# Designing a nanobody against a DUF192 protein

Target, a DUF192 domain-containing protein from Acetoanaerobium: MKLQNSKGKIIIDDLEIYDTFLKRLKGLMFKNEIPNSYAVLITPCSSIHTFFMKFEIGVIYLDKDNTVVKFTSSMKPFRLGPFVKQASKVIEYDSKKTTIELKKGDKLYLI

Starting nanobody (VHH): EVQLVESGGGLVQAGGSLRLSCVASGISLSFSLNAWYRQPPGNERDWVATIIKKHTASADSVKGRFTVSRDNAKNTLYLQMNSLEPEDTATYYCWDNQANIWGQGTLVTVSS

Co-folded model of the target and the binder:
Amino acid sequence: MKLQNSKGKIIIDDLEIYDTFLKRLKGLMFKNEIPNSYAVLITPCSSIHTFFMKFEIGVIYLDKDNTVVKFTSSMKPFRLGPFVKQASKVIEYDSKKTTIELKKGDKLYLI
Amino acid sequence: EVQLVESGGGLVQAGGSLRLSCVASGISLSFSLNAWYRQPPGNERDWVATIIKKHTASADSVKGRFTVSRDNAKNTLYLQMNSLEPEDTATYYCWDNQANIWGQGTLVTVSS
Repeated sequence: MKLQNSKGKIIIDDLEIYDTFLKRLKGLMFKNEIPNSYAVLITPCSSIHTFFMKFEIGVIYLDKDNTVVKFTSSMKPFRLGPFVKQASKVIEYDSKKTTIELKKGDKLYLI
Repeated sequence: EVQLVESGGGLVQAGGSLRLSCVASGISLSFSLNAWYRQPPGNERDWVATIIKKHTASADSVKGRFTVSRDNAKNTLYLQMNSLEPEDTATYYCWDNQANIWGQGTLVTVSS
């Protein structure tokens, strides 16, 4: 799948859905790296952590309608993120390999 | 109802040891990611150690002195603290990722 903004720009070329218990639990932990323009969408999800991560991640918090409710452009490993009540899914990507600019209220599309 | 209850805190002299326990109820810790945090007086909560399955990690300030472990049969998270220093004085909290819940904390005071 791809992630697209409201202006039609593809911001992630390869989006993988993590919707099973084990995938959601493990996330990107222990991975040495992920590619440029790759992300995981974790659903359901309202909070994240970066324990056992090996790289910095950007974190996009989405509501059920894929509207951005929070955006963290870079988060270091071994950190605890906030609980985001309005979020139902979260997108994680490598913040050093992929540059994304978003703000609360932006609408995103999975294509 | 999910609950985490810490115990084992107290007053100890520098160089001493303590073992903290965190008993979970209403949730199984078997597949959880669990962490210990501490809050020194007048400061923010700082990460201490984290465990998932057999994987553990700890803050540089406690490496080699503190060991996190878990007994799934007793549904209990532990923190073994050795070679305690006055700087280790804090309220210690356990955290569970599954429920996103904290215990009430247990106070550790290390005197010189």

The site on the target was mostly hydrophobic, with F21, L25 and K26 in helices and M29, F30, S47, H49, F51, F52, F78, L80 and F83 in loops. The binder met it with its three CDR loops and framework residues Y37, W47 and W102. Numbering runs sequentially along each chain, not by an antibody scheme. All structures and binding effects described here were computed, and none was measured.

## CDR2 and the loops beside it

The first trial made I52Y + N97S in the binder. I52, in CDR2, lay against target L25 and F52, while N97, in CDR3, grazed target L25 and H49. The variant ranked better and became the running best, carrying both swaps forward.

Y52 gave up L25 but covered target M29, F30 and F52, and S97 remained peripheral. Elsewhere, binder W95 gained target H49 and binder F31 drew away from target F21. A broad ring plausibly suited the methionine and phenylalanines, although neither swap was tested alone.

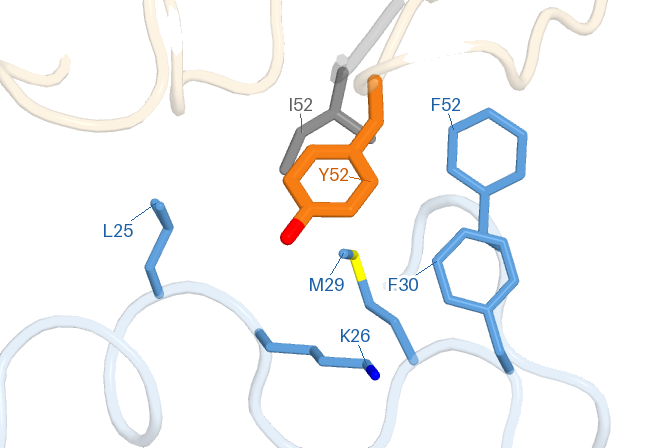
I52Y near target L25, M29, F30 and F52, with the old side chain gray, the new one orange and target residues blue. Each close-up shows one of several predicted models, with close polar atoms joined by dashes; the description keeps to bonds found in a majority of the models.

L33Y + T50I changed two central binder residues. L33, in CDR1, touched target M29, H49, F51 and F52, and T50, in CDR2, touched the same two phenylalanines. The variant ranked far worse and could not be placed reliably on the target. Both side chains had grown, so crowding was a possible cause.

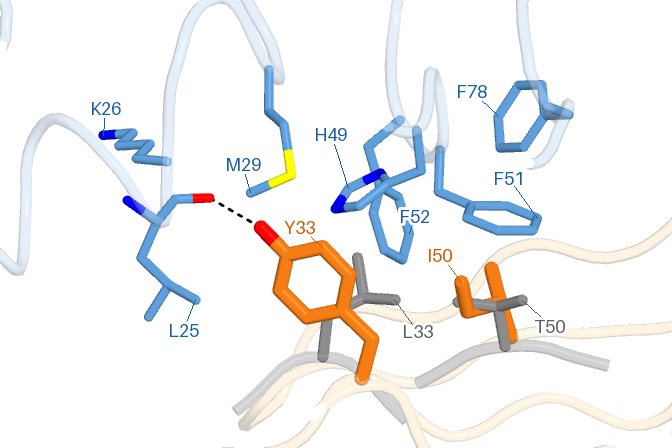
L33Y + T50I near target M29, H49, F51 and F52.

L33P + T56R replaced the same leucine along with binder T56, which only brushed target F52. Predicted binding was weaker. P33 kept target M29 and H49 but lost both phenylalanines, R56 stayed marginal, and binder A57 also lost target F52. Thinner coverage of these rings probably outweighed a new contact between binder Q98 and target L25.

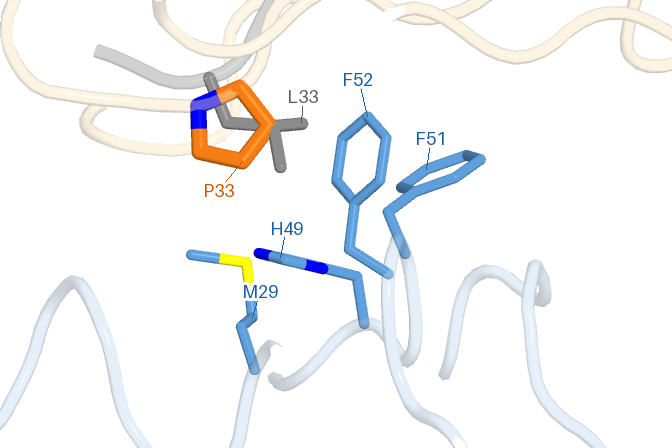
L33P beside target M29, H49, F51 and F52.

## The edges facing target F21 and F30

In F31M + H55M, binder F31 of CDR1 had been skimming target L25, and H55 of CDR2 had rested on target F30 and F52. The pair was computed to be unfavorable. M31 grazed target L22 and L25, M55 kept both of the histidine's partners, and binder Y37 gained target L80. These contacts did not explain the decline.

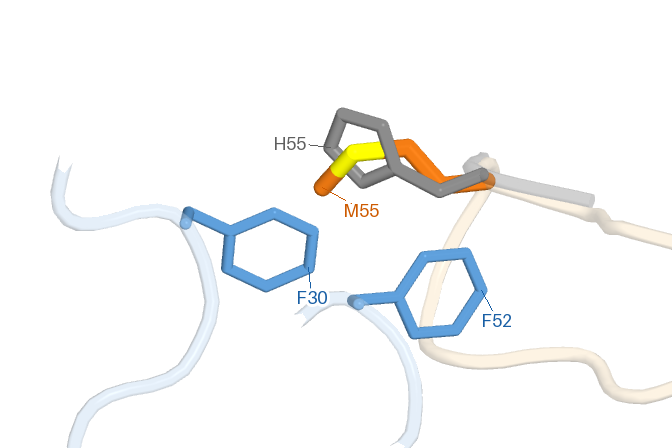
H55M beside target F30 and F52.

F31I + Y52E altered the lightly engaged F31 and the tyrosine covering target M29, F30 and F52. This variant ranked worse. I31 settled against target F21 and L25, but E52 no longer reached target F30. Lost ring packing and a charge beside nonpolar groups likely cost more than the isoleucine supplied.

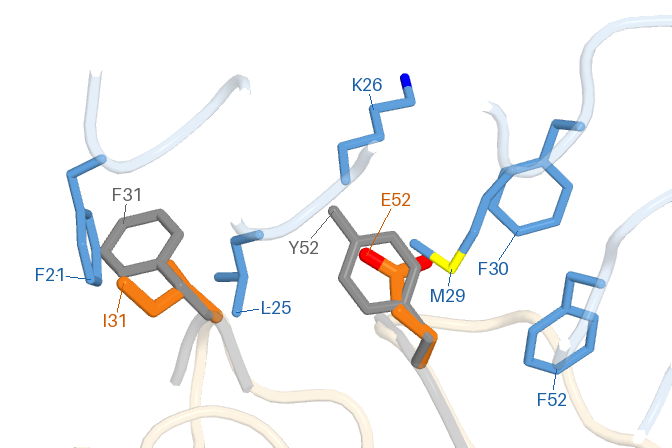
F31I + Y52E near target F21, L25, M29, F30 and F52.

The next trial, F31V + N100S, again replaced the residue skimming target L25, together with CDR3's N100, which hydrogen-bonded to target S47. Predicted binding was about the same, and the running best stayed. S100 preserved the hydrogen bond and V31 packed against target F21 and L25. Binder A35 and Y37 also gained target F51 and L80, respectively, so extra contacts did not guarantee a better rank.

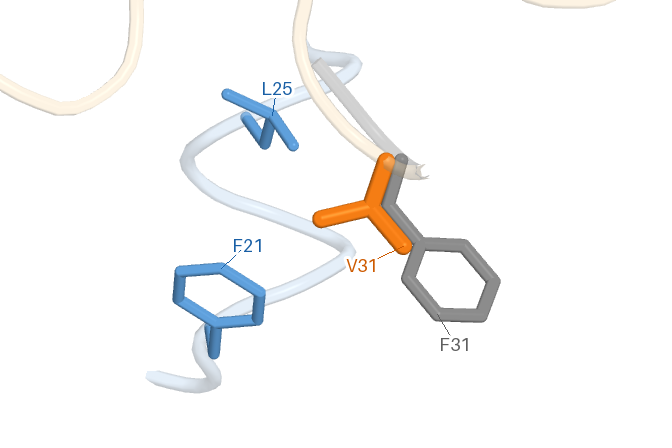
F31V beside target F21 and L25.

F31Y + H55N revisited the binder positions near target L25 and against target F30 and F52. The ranking hardly moved, and neither swap was kept. Y31 met target F21, while N55 retained both phenylalanines. Position 55 apparently did not need a ring, perhaps because a flat amide could stand in for histidine.

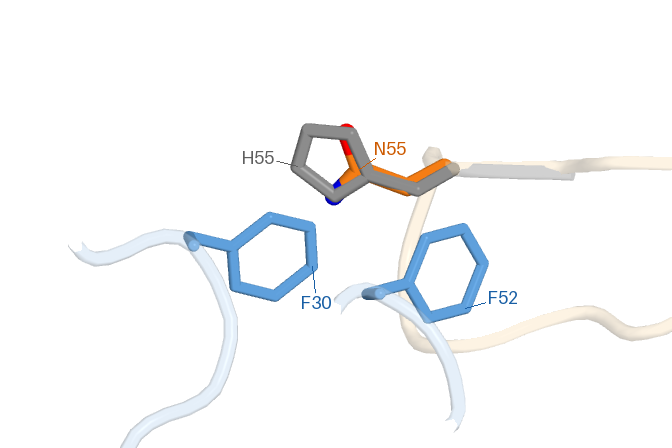
H55N beside target F30 and F52.

## The center around target F51 and F52

F31Y + L33M combined the tyrosine swap near target L25 with a change to the leucine touching target M29, H49, F51 and F52. Predicted binding was much weaker. M33 kept all four partners and Y31 only grazed L25, but binder W95 lost target H49. Because F31Y had been tolerated in the previous pairing, methionine was the likelier cause. Its longer, flexible chain may have disturbed the packing around H49.

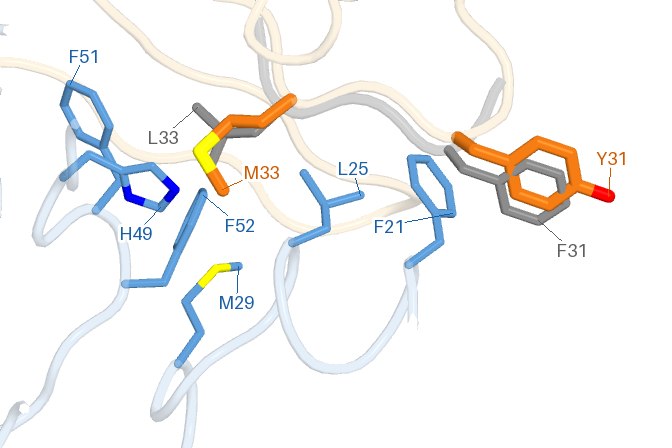
F31Y + L33M near target L25, M29, H49, F51 and F52.

Y52A + H55V shrank two CDR2 residues that shared target F30 and F52, with Y52 also covering target M29. The pair was computed to be strongly unfavorable. V55 kept both partners, whereas A52 held only target F52. A methyl group probably left bare much of the surface that tyrosine had covered.

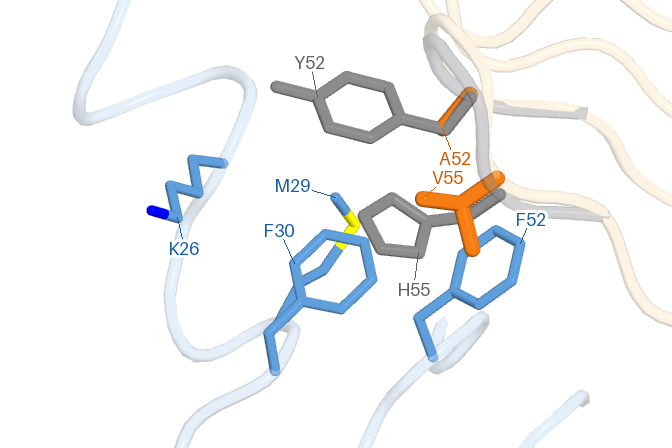
Y52A + H55V near target M29, F30 and F52.

W95N + Q98W moved a tryptophan along CDR3. Binder W95 had spanned target H49, F51 and L80, and Q98 had leaned on target F21. The variant ranked far worse, with no dependable binding pose. Removing a large central ring could have left a cavity, though added bulk at position 98 could also have interfered.

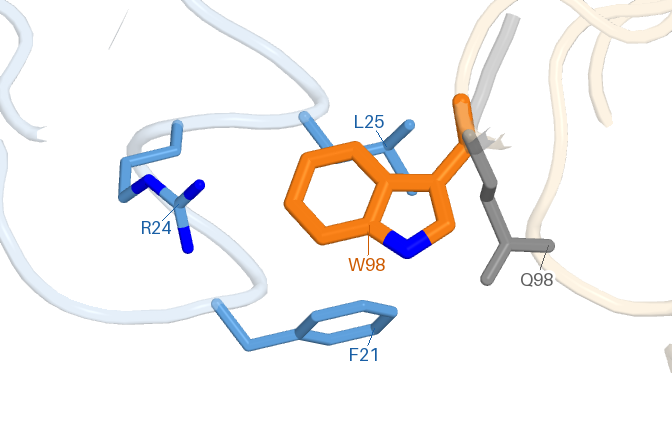
Q98W near target F21, R24 and L25.

T50V + Y52H made milder changes to the threonine on target F51 and F52 and the tyrosine on target M29, F30 and F52. Together they were expected to hurt binding. V50, close to threonine in shape, kept its partners, but H52 lost target F30, as glutamate had. An aromatic ring alone seemed insufficient without tyrosine's reach.

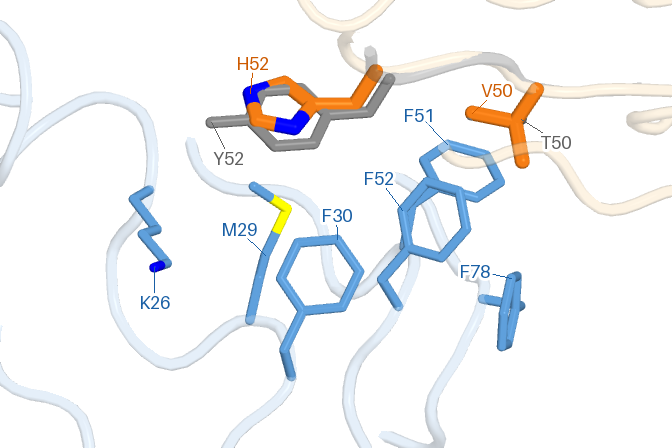
T50V + Y52H near target M29, F30, F51 and F52.

L33I + T50K changed the two binder residues sharing target F51 and F52, of which L33 also touched target M29 and H49. The design ranked much worse and had no trustworthy pose. A long, charged lysine would plausibly fit poorly against two phenylalanines, but the effect of isoleucine could not be separated from it.

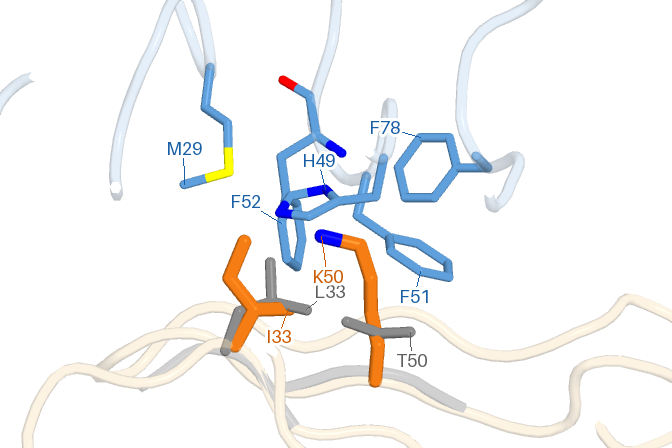
L33I + T50K laid onto the earlier design's pose, near target M29, H49, F51 and F52.

## The patch at target M29 and F30

Y52R + T56Q replaced the tyrosine on target M29, F30 and F52 and the threonine at the fringe of target F52. Predicted binding was weaker. R52 reached M29 and F30 but not F52, which binder A57 also lost, and Q56 remained marginal. Arginine appeared to offer length without the ring's broad nonpolar face.

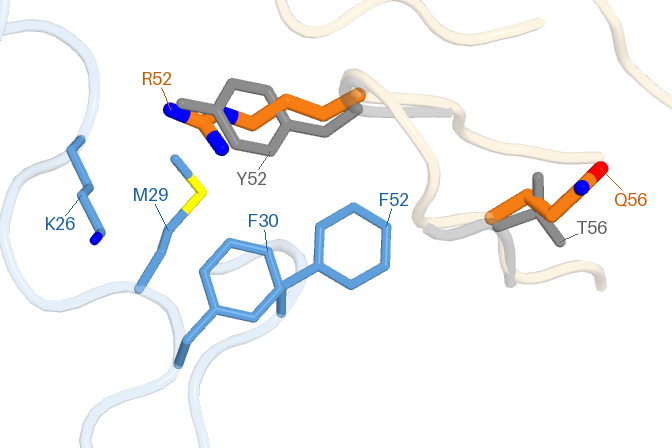
Y52R + T56Q near target K26, M29, F30 and F52.

Y52K + S97M changed that tyrosine again, along with binder S97, which lightly touched target L25 and H49. The swaps were computed to be highly unfavorable, and the binder's placement became uncertain. Lysine may have covered the hydrophobic patch poorly, or methionine may have crowded a spot previously held by smaller residues.

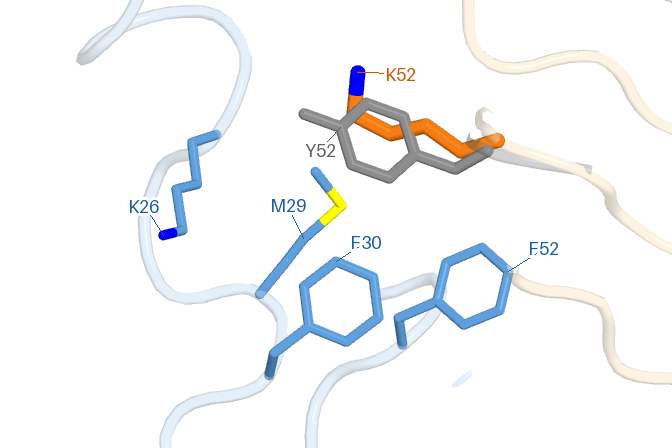
Y52K near target K26, M29, F30 and F52.

## Where CDR1 and CDR3 meet the target

L33Q + N100I made one binder position polar and another nonpolar. L33 had contacted target M29, H49, F51 and F52, and N100 had hydrogen-bonded to target S47. The variant ranked far worse.

Q33 still touched M29 and H49 and formed hydrogen bonds to H49 and the backbone of target L25, but it left both phenylalanines. I100 touched S47 without a hydrogen bond. The new polar bonds apparently could not repay those losses.

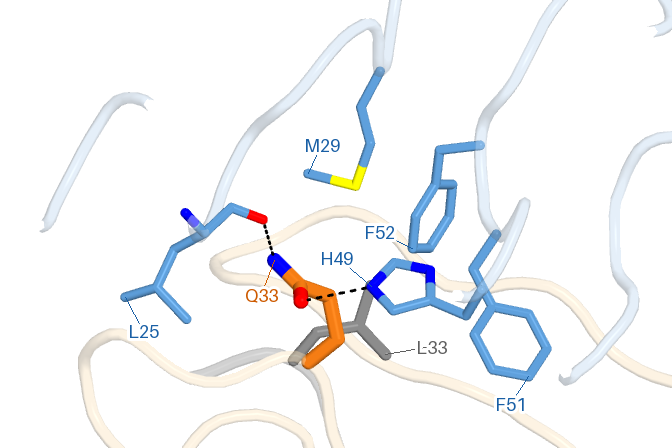
L33Q near target L25, M29, H49, F51 and F52.

L33V + Q98V put valine in place of the leucine on target M29, H49, F51 and F52 and the glutamine on target F21. Predicted binding was stronger, and this design became the running best with both swaps.

V33 held M29, H49 and F51, and V98 stayed on F21. Binder V33 and A57 both let go of target F52, while binder A35 gained target F51 and Y37 gained target L80. A compact residue at 33 may have seated F51 more snugly, and valine at 98 may have matched F21 better than an amide did. Neither swap could be credited alone, and the A35 and Y37 contacts had appeared earlier without benefit.

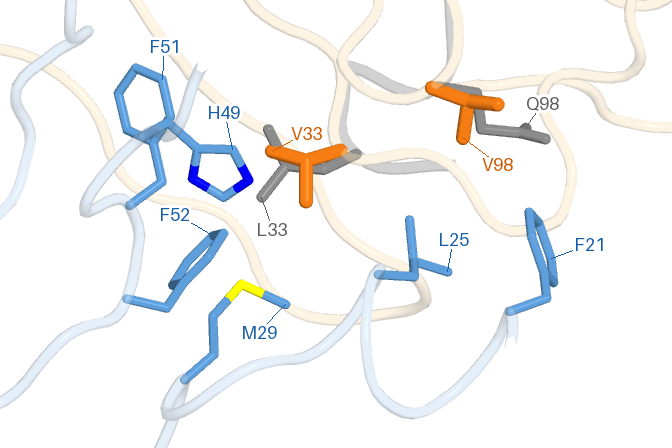
L33V + Q98V near target F21, M29, H49, F51 and F52.

## The rim and the residues facing target F51

S28T + A57G changed binder S28, which had no lasting target contact, and A57, which rested on target F78. The variant ranked about level with the running best and was not adopted. T28 stayed out of contact, and G57 lost F78 and merely brushed target F52. The alanine's contact therefore seemed to contribute little.

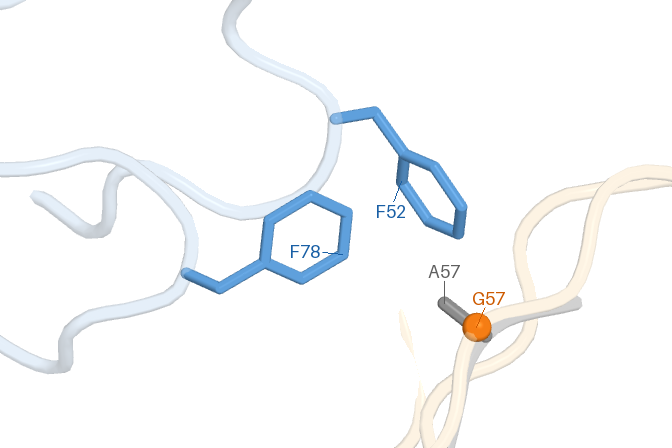
A57G near target F52 and F78.

V33P + T50S altered the valine on target M29, H49 and F51 and the threonine on target F51 and F52. The pair was expected to hurt binding greatly, and no reliable pose emerged. Proline had lost F51 in its earlier trial, and serine lacks threonine's methyl group, so together they may have left that ring without enough support.

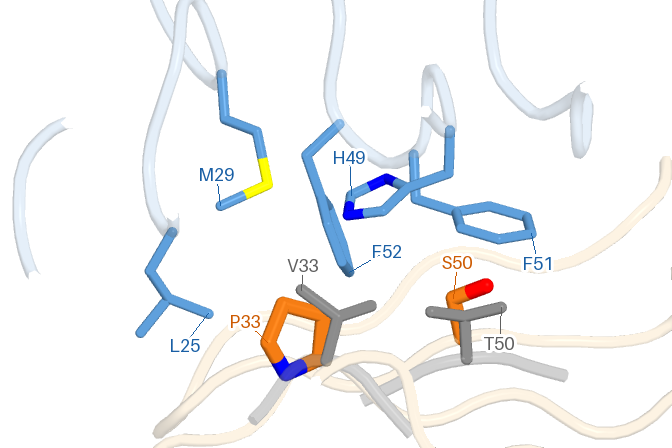
V33P + T50S near target M29, H49, F51 and F52.

## What this target wants from a binder

The best design overall carried L33V + I52Y + N97S + Q98V. It ranked far better than the start and had a confidently predicted interface.

Final sequence: EVQLVESGGGLVQAGGSLRLSCVASGISLSFSVNAWYRQPPGNERDWVATIYKKHTASADSVKGRFTVSRDNAKNTLYLQMNSLEPEDTATYYCWDSVANIWGQGTLVTVSS

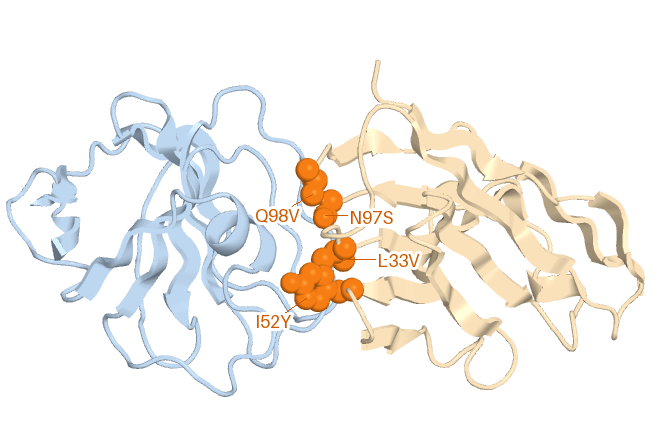
The whole final complex, with the target pale blue, the binder pale orange and side chains that differ from the start shown as orange spheres.

The predictions favored close, largely nonpolar packing around target F51, supplied by binder V33, A35, Y37, W47, T50 and W95. Position 33 did best with compact valine, position 50 with threonine, and position 95 with tryptophan, although the last was challenged only once. Binder W47 and W102, never varied, extended this surface to target F78 and L80, respectively.

At binder position 52, the predictions favored tyrosine, the only residue seen to cover target M29, F30 and F52 together. Around the edge, they supported histidine or asparagine at 55, a small residue at 97, valine at 98 against target F21, and a hydrogen-bonding side chain at 100 for target S47. Positions 28, 31 and 57 looked more permissive.

The predictions argued against small or charged residues at 52, proline, glutamine or long side chains at 33, and bulk or charge at 50. Changing 33 and 50 together cost the binder a reliable pose every time. Since all swaps came in pairs, these preferences remain inferences, but they suggest preserving the fit around the target's central phenylalanines before adding contacts at the rim.